# Fitting an antibody to ferrous iron transport protein A

How does a binder grip a surface crowded with lysine, arginine and acidic side chains? Charged groups give up water reluctantly, so covering them usually calls for polar partners, while the nonpolar patches between them call for a match in shape. That is the problem posed by this largely helical and loop-covered site on bacterial ferrous iron transport protein A.

Target sequence: MMPLTLASVGEENIIKKVGGRPDVKKHLENLGFVAGGSVTVITMMGGNVIVNVKEARVAISKEMAQKIMI

Starting antibody Fv: VH: EVQLVESGGGLVKPGGSLRLSCAASGFTHKALEEHWVRQTPEKRLEWVATIIEVIGKIYFPDSVKGRFTISRDNAKNSLYLQMNSLRAEDTAVYYCARLEFSYDEPGPDGMAVWGQGTTVTVSS VL: DIVMTQTPLSLSVTPGQPASISCKSSQRVEDSDGDTFLNWYLQKPGQSPQLLIYYASDRASGVPDRFSGSGSGTDFTLKISRVEAEDVGVYYCMQTLEYPDTFGGGTKVEIK

Folding the sequences together gives this model.
Amino acid sequence: MMPLTLASVGEENIIKKVGGRPDVKKHLENLGFVAGGSVTVITMMGGNVIVNVKEARVAISKEMAQKIMI
Amino acid sequence: EVQLVESGGGLVKPGGSLRLSCAASGFTHKALEEHWVRQTPEKRLEWVATIIEVIGKIYFPDSVKGRFTISRDNAKNSLYLQMNSLRAEDTAVYYCARLEFSYDEPGPDGMAVWGQGTTVTVSS
Amino acid sequence: DIVMTQTPLSLSVTPGQPASISCKSSQRVEDSDGDTFLNWYLQKPGQSPQLLIYYASDRASGVPDRFSGSGSGTDFTLKISRVEAEDVGVYYCMQTLEYPDTFGGGTKVEIK
């Protein structure tokens, strides 16, 4: 199990766990990051990670991406 | 390693104000969570404030809500606690604490790095 | 608010002997994913608190393996398998499941 911040660009991964405090977990779940869901990193640039999740392109901070375990 | 240094403590009369600062230095990453925690003369630890900038949330306990505000200055890598309408029961050592970003591994959750503390005494 | 109750208030331990500290929460500190938001801290004399254990049982970086955390639901334990001189200080549990974050009252550990 590793954080999304260590994923290779373009590699499809299955989310195993979303971590963090309850309000952080809820925030990520509202953006589409749920256990069992698919996520693909499109680019990592500066402090942000751009991903495909649930057929949508979503930008999250590296700090939030670290809480997504794949 | 990261170091946190608090400043701005001192002696103040009831009803007064102080602004505490917490400067981060050394090898630092962007903090995931930033907190203020105080320790009373009886050595009890009491949470005082949290900012989670990346989700836009700020939290306070009822004991300080409306009197204290928390803010940060990203350019200075500094955290602030503005304390207004101070009371005798606010007398404590005030610590800043943070949870750092870890690029390589899932890190701990909670308050992993603490400063040295700054003493606030509210007394007539 | 979640009340955290620690016992004992203090203990004196012969070097090399085990110590056990209890922390009880007034309600479960586990979220729907099964994560337990229970941390342990040590404050050595003259120092600020330092994180020992997070998620009830995970050791923070650099923490010796003589420290172990256990428990679930509302009952948690910190164990020191062999107390050393540098382990003296006050131990605190803390929950972060719900705001306000709350600490236990502390357990002072001394060497006799």
């Amino acid at each position: 199990m590793m954080p999304l911040t260590l994923a290779s660009v373009g590699e499809e991964n299955i989310i195993k766990k979303v971590g963090g405090r309850p309000d952080v977990k809820k925030h990520l779940e509202n953006l589409g990051f749920v256990a069992g869901g698919s996520v693909t990193v499109i680019t990592m640039m500066g402090g942000n990670v751009i991903v495909n999740v649930k057929e949508a392109r979503v930008a999250i901070s590296k700090e939030m991406a670290q809480k997504i375990m794949i | 390693e990261v170091q946190l240094v608090e400043s701005g403590g001192g002696l103040v009369k009831p009803g007064g104000s102080l602004r505490l600062s917490c400067a981060a230095s050394g090898f630092t990453h962007k903090a995931l969570e930033e907190h203020w925690v105080r320790q009373t003369p009886e050595k009890r630890l009491e949470w005082v404030a949290t900012i989670i900038e990346v989700i836009g949330k700020i939290y306070f306990p009822d004991s300080v809500k409306g009197r204290f505000t928390i803010s940060r200055d990203n350019a200075k890598n500094s955290l602030y606690l503005q304390m207004n309408s101070l009371r005798a029961e606010d007398t404590a050592v005030y610590y800043c604490a943070r949870l750092e970003f870890s690029y390589d591994e899932p890190g701990p959750d909670g308050m992993a790095v603490w400063g040295q503390g700054t003493t606030v005494t509210v007394s007539s | 608010d979640i009340v955290m109750t620690q016992t004992p208030l203090s203990l004196s331990v012969t070097p090399g002997q085990p110590a056990s500290i209890s922390c009880k929460s007034s309600q479960r500190v586990e979220d729907s994913d099964g994560d337990t938001f229970l941390n342990w801290y040590l404050q050595k004399p003259g120092q600020s608190p330092q994180l020992l254990i997070y998620y009830a049982s995970d050791r923070a970086s650099g923490v010796p393996d003589r420290f172990s955390g256990s428990g679930s639901g509302t009952d948690f334990t910190l164990k020191i398998s062999r107390v050393e001189a540098e382990d003296v200080g006050v131990y605190y549990c803390m929950q972060t499941l719900e705001y306000p974050d709350t600490f236990g009252g502390g357990t002072k550990v001394e060497i006799k």

All structures and effects on binding described here are computed, and none is measured. Numbering is sequential along each chain. Antibody residues carry the prefix VH or VL, and residues without one belong to the target. Each candidate is compared with the parent, the best design up to that point.

## VL T96L

What happens when a small polar residue in CDR-L3 becomes leucine? Predicted binding is greatly improved, and this candidate becomes the parent. VL Thr96 only grazes Arg21 and Pro22, whereas leucine rests against Arg21. The longer side chain probably covers more of the arginine's hydrocarbon stem.

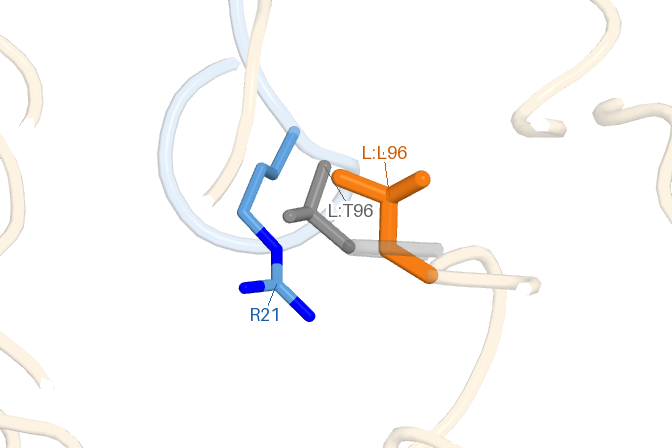
VL T96L beside Arg21, with the old side chain gray, the new one orange and the target blue. These views use one predicted model apiece and draw its polar contacts as dashes; the text counts only contacts that most of the models share.

## VL D33I

How does isoleucine fare in place of an aspartate in CDR-L1? The candidate ranks worse and is set aside. VL Asp33 forms a salt bridge with Lys25, which isoleucine hardly reaches. A charge pair seems to be lost with little packing in return.

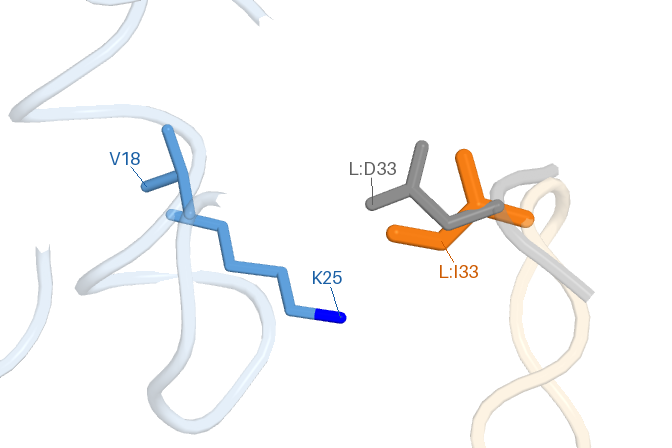
VL D33I with target Val18 and Lys25.

## VL D31L

And if a nearby aspartate in that loop becomes leucine? Predicted binding is essentially unchanged, so the parent stays. VL Asp31 also pairs with Lys25, but its replacement lies against both Pro22 and Lys25. Here, new packing may repay the lost salt bridge.

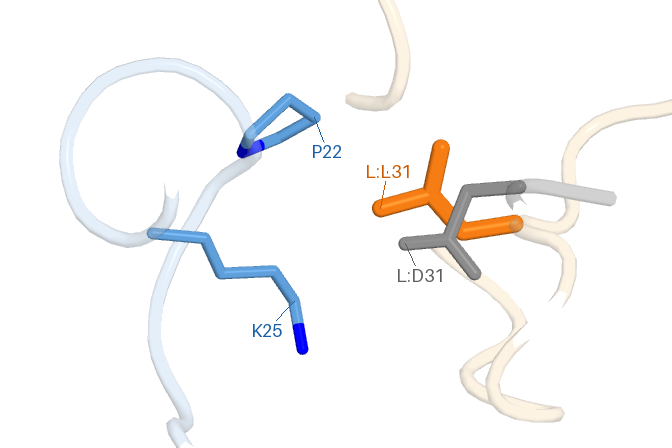
VL D31L with target Pro22 and Lys25.

## VH I52F

What does an aromatic ring do in CDR-H2? The candidate ranks about level with the parent and is not kept. VH Ile52 contacts Val24, and phenylalanine adds Asp23. However, VH Glu33 stops packing against Arg21 and VH Ile55 leaves Val24, so gains and losses may cancel.

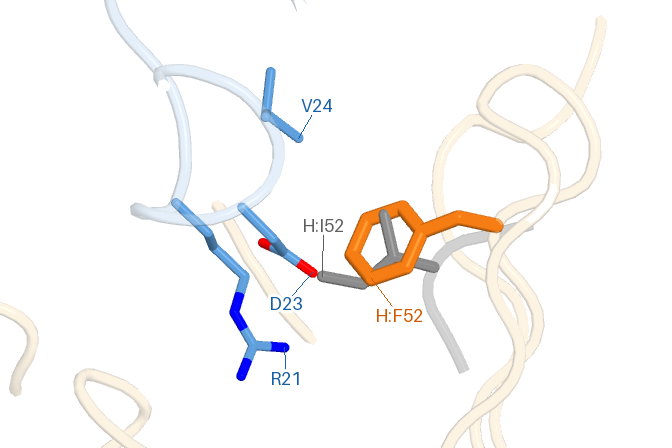
VH I52F with target Arg21, Asp23 and Val24.

## VH F101Y/D109T

Suppose CDR-H3 gains a ring hydroxyl and trades an acid for threonine: which way does it go? Predicted affinity falls, and both mutations are dropped. VH Tyr101 keeps the phenylalanine's contacts with Glu63 and Gln66 and adds Lys62. Yet VH Thr109 only skims Gly20 and Arg21, where aspartate sits snugly. That loosening is a plausible cause, though the pair does not isolate it.

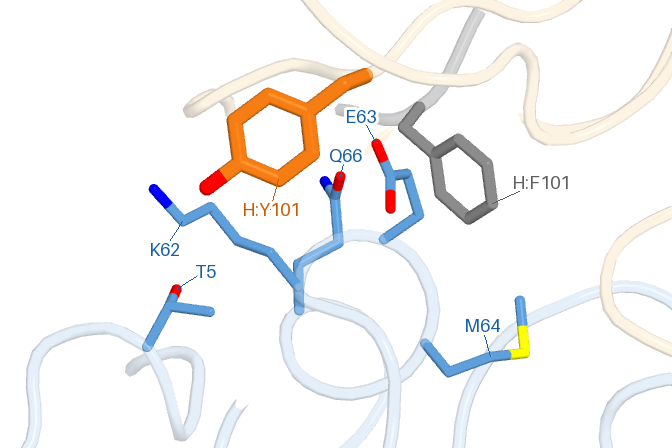
VH F101Y with target Thr5, Lys62, Glu63, Met64 and Gln66.

## VH E34M

Does it matter if a CDR-H1 glutamate becomes methionine? The candidate outperforms the parent in silico and replaces it. Neither side chain holds a lasting contact with the target. Elsewhere, VH Leu32 gains Val24, while VH Glu33 loses its salt bridge to Arg21 and VH Phe101 leaves Glu63. These contacts do not explain the gain; methionine may support the loop from within.

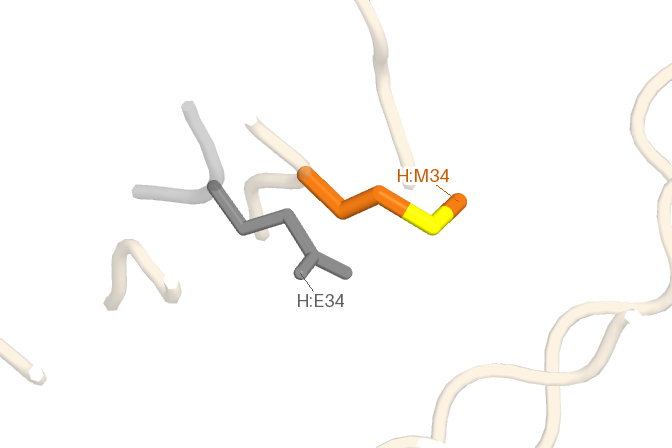
VH E34M, with no target residue near enough to show.

## VH L99V

What follows from shortening a CDR-H3 leucine to valine? Predicted affinity holds roughly steady, and the parent is retained. The faint contact of VH Leu99 with Lys67 disappears. Changes elsewhere are mixed: VL Tyr99 gains a hydrogen bond to Asp23, for example, while VH Ile55 loses Met64.

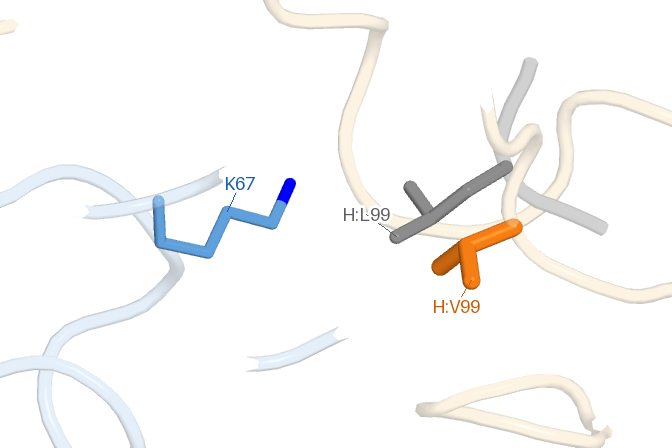
VH L99V with target Lys67.

## VL Y55E

How does an acid compare with tyrosine in CDR-L2? The two rank about the same, so tyrosine stays. VL Tyr55 merely brushes Gly20, and glutamate finds no stable partner. An added negative charge apparently offers little unless it reaches a basic group.

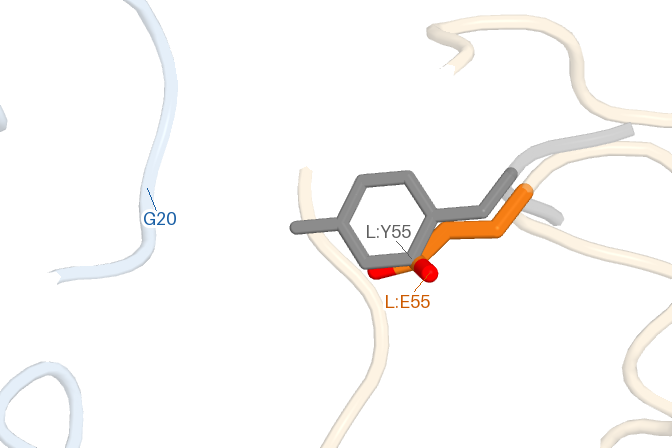
VL Y55E with target Gly20.

## VH S102Q

What if a serine in CDR-H3 grows into glutamine? Predicted binding is about unchanged, and the mutation is left behind. Either side chain makes only glancing contact with Gln66. Backbone hydrogen bonds appear between VH Lys30 and Glu63 and between VH Pro106 and Lys67, but VH Glu33 loses its packing against Arg21, with no evident net benefit.

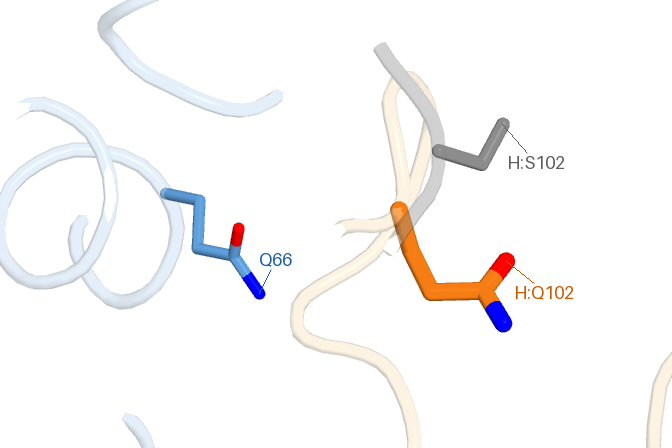
VH S102Q with target Gln66.

## VH E105N/D109Y

What comes of replacing two CDR-H3 acids with neutral residues? Predicted affinity falls sharply, and the parent stands. VH Glu105 has just a marginal contact with Gln66, but in this parent VH Asp109 nestles against Gly20 and Arg21 and forms a salt bridge with Lys67. Neither replacement engages the target steadily. The aspartate looks like the costlier loss, although both change together.

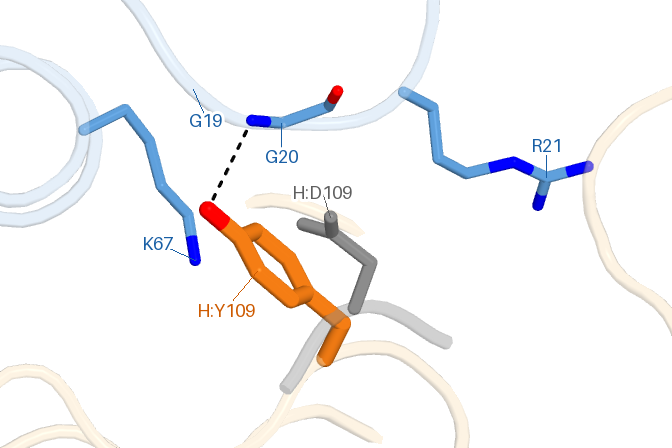
VH D109Y with target Gly19, Gly20, Arg21 and Lys67.

## VH L32V

How does CDR-H1 respond when leucine shrinks to valine? The candidate underperforms in silico and is discarded. VH Leu32 spans Val24, Glu63, Met64 and Lys67. Valine keeps Glu63 and Met64 and adds a backbone hydrogen bond to Glu63, but no longer reaches Val24 or Lys67. The new polar contacts, here and elsewhere, seem not to make up for that packing.

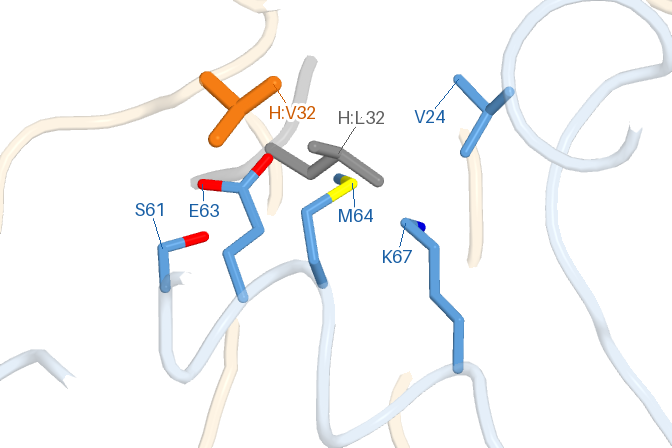
VH L32V with target Val24, Ser61, Glu63, Met64 and Lys67.

## VH P106L/D109I

Where do two branched, nonpolar side chains in CDR-H3 take the design? It ranks far worse, and neither is kept. VH Pro106 contacts Met69, and leucine extends this to Lys17, Gly19 and Lys67. But VH Ile109 loses the aspartate's packing and salt bridge, the antibody shifts on the target, and VH Leu32 parts from Val24, Met64 and Lys67. Either mutation could drive this rearrangement.

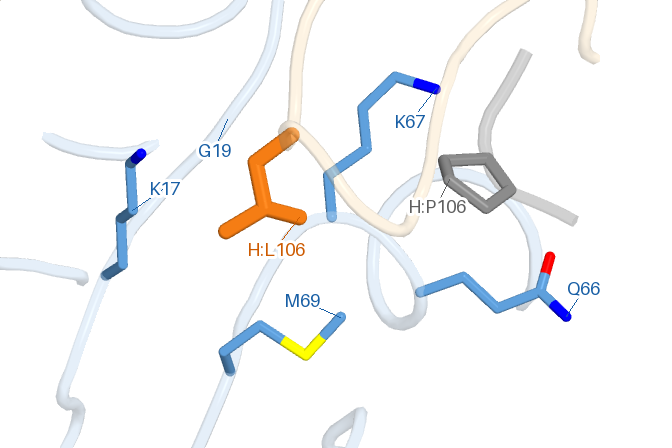
VH P106L, with the parent overlaid on the new pose, near target Lys17, Gly19, Gln66, Lys67 and Met69.

## VH K30G

What is the effect of removing a CDR-H1 lysine side chain altogether? Predicted binding is much the same, and the parent carries on. VH Lys30 forms a salt bridge with Glu63, while glycine makes no persistent contact. New contacts, including VH Phe101 with Thr5 and Lys62, may compensate, or the bridge may be worth little in water.

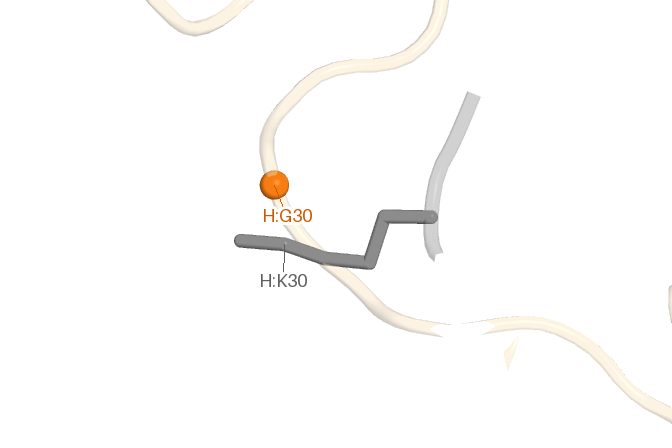
VH K30G, with the parent overlaid on the new pose and no target residue close enough to draw.

## VH L32Y

What about tyrosine in place of the CDR-H1 leucine? Predicted binding is greatly reduced, so leucine remains. No reliable bound arrangement emerges, leaving the new contacts unknown. The ring may be too bulky or polar for the space among Val24, Glu63, Met64 and Lys67. Together with valine, this suggests a narrow tolerance for size and shape.

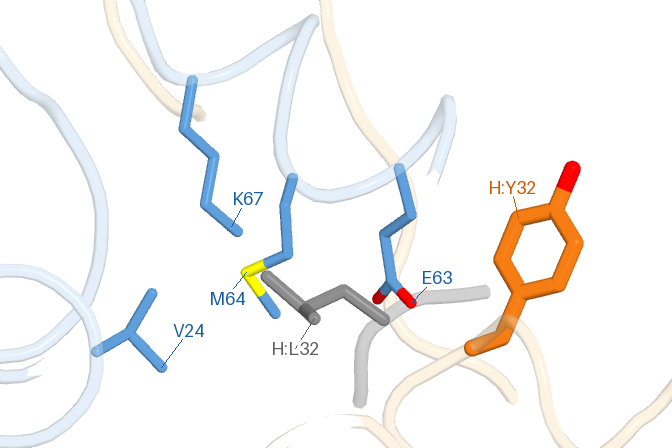
VH L32Y with target Val24, Glu63, Met64 and Lys67.

## VH P106E

How does glutamate serve in place of proline in CDR-H3? This candidate ranks worse and goes no further. VH Pro106 leans on Met69, whereas glutamate settles on no partner, and VH Asp109 loses its packing against Arg21. Proline's nonpolar surface, its rigidity or both may be missed.

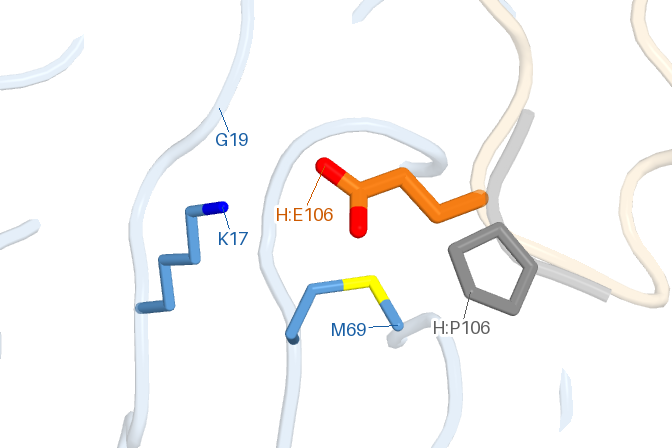
VH P106E with target Lys17, Gly19 and Met69.

## VH V54A/L99Q

What results from a smaller residue in CDR-H2 together with a polar one in CDR-H3? Predicted affinity rises, and both mutations are carried forward. VH Ala54 contacts Met64 as valine does, and VH Gln99, like leucine, scarcely meets Lys67. The gains lie elsewhere: VH His29 with Gln66, VH Phe101 with Glu63, and VH Pro106 with Lys17, although VL Tyr99 loses a hydrogen bond to Arg21. The loops may settle more favorably, but neither mutation can be credited alone.

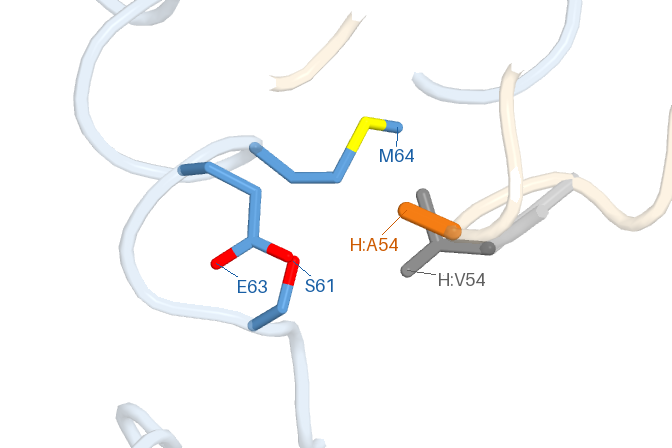
VH V54A with target Ser61, Glu63 and Met64.

## What does this target want from a binder?

The best design of the series combines VL T96L with VH E34M/V54A/L99Q. It ranks far better than the start, and its interface is predicted with confidence.

Final sequence: VH: EVQLVESGGGLVKPGGSLRLSCAASGFTHKALEMHWVRQTPEKRLEWVATIIEAIGKIYFPDSVKGRFTISRDNAKNSLYLQMNSLRAEDTAVYYCARQEFSYDEPGPDGMAVWGQGTTVTVSS VL: DIVMTQTPLSLSVTPGQPASISCKSSQRVEDSDGDTFLNWYLQKPGQSPQLLIYYASDRASGVPDRFSGSGSGTDFTLKISRVEAEDVGVYYCMQLLEYPDTFGGGTKVEIK

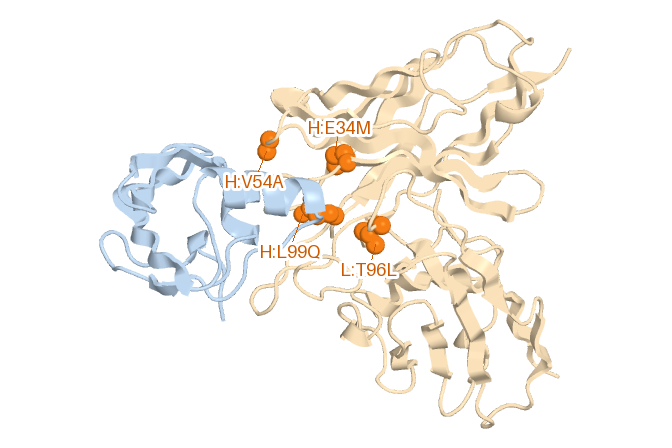
The whole final complex, with the target pale blue, the antibody pale orange and side chains that differ from the start as orange spheres.

The predictions favor acids placed directly against the target's basic groups: VL Asp33 at Lys25, VL Asp35 at Lys17 and Lys25, VL Asp101 at Arg21, and VH Asp109 at Lys67. Of these, only VL Asp33 is tested alone, though every candidate lacking VH Asp109 ranks worse. The salt bridges of VL Asp31 and VH Lys30 appear replaceable.

They also favor well-fitted nonpolar side chains. VL Leu96 joins VL Phe37 and VL Tyr99 around Arg21, VH Leu32 and VH Ile55 cover Val24 and Met64, and VH Pro106 meets Met69. Positions with little direct contact count too, with methionine preferred to glutamate at VH 34.

The changes to avoid, by these predictions, are shrinking or enlarging VH Leu32, putting an acid at VH 106, and removing a paired acid without gaining packing in its place.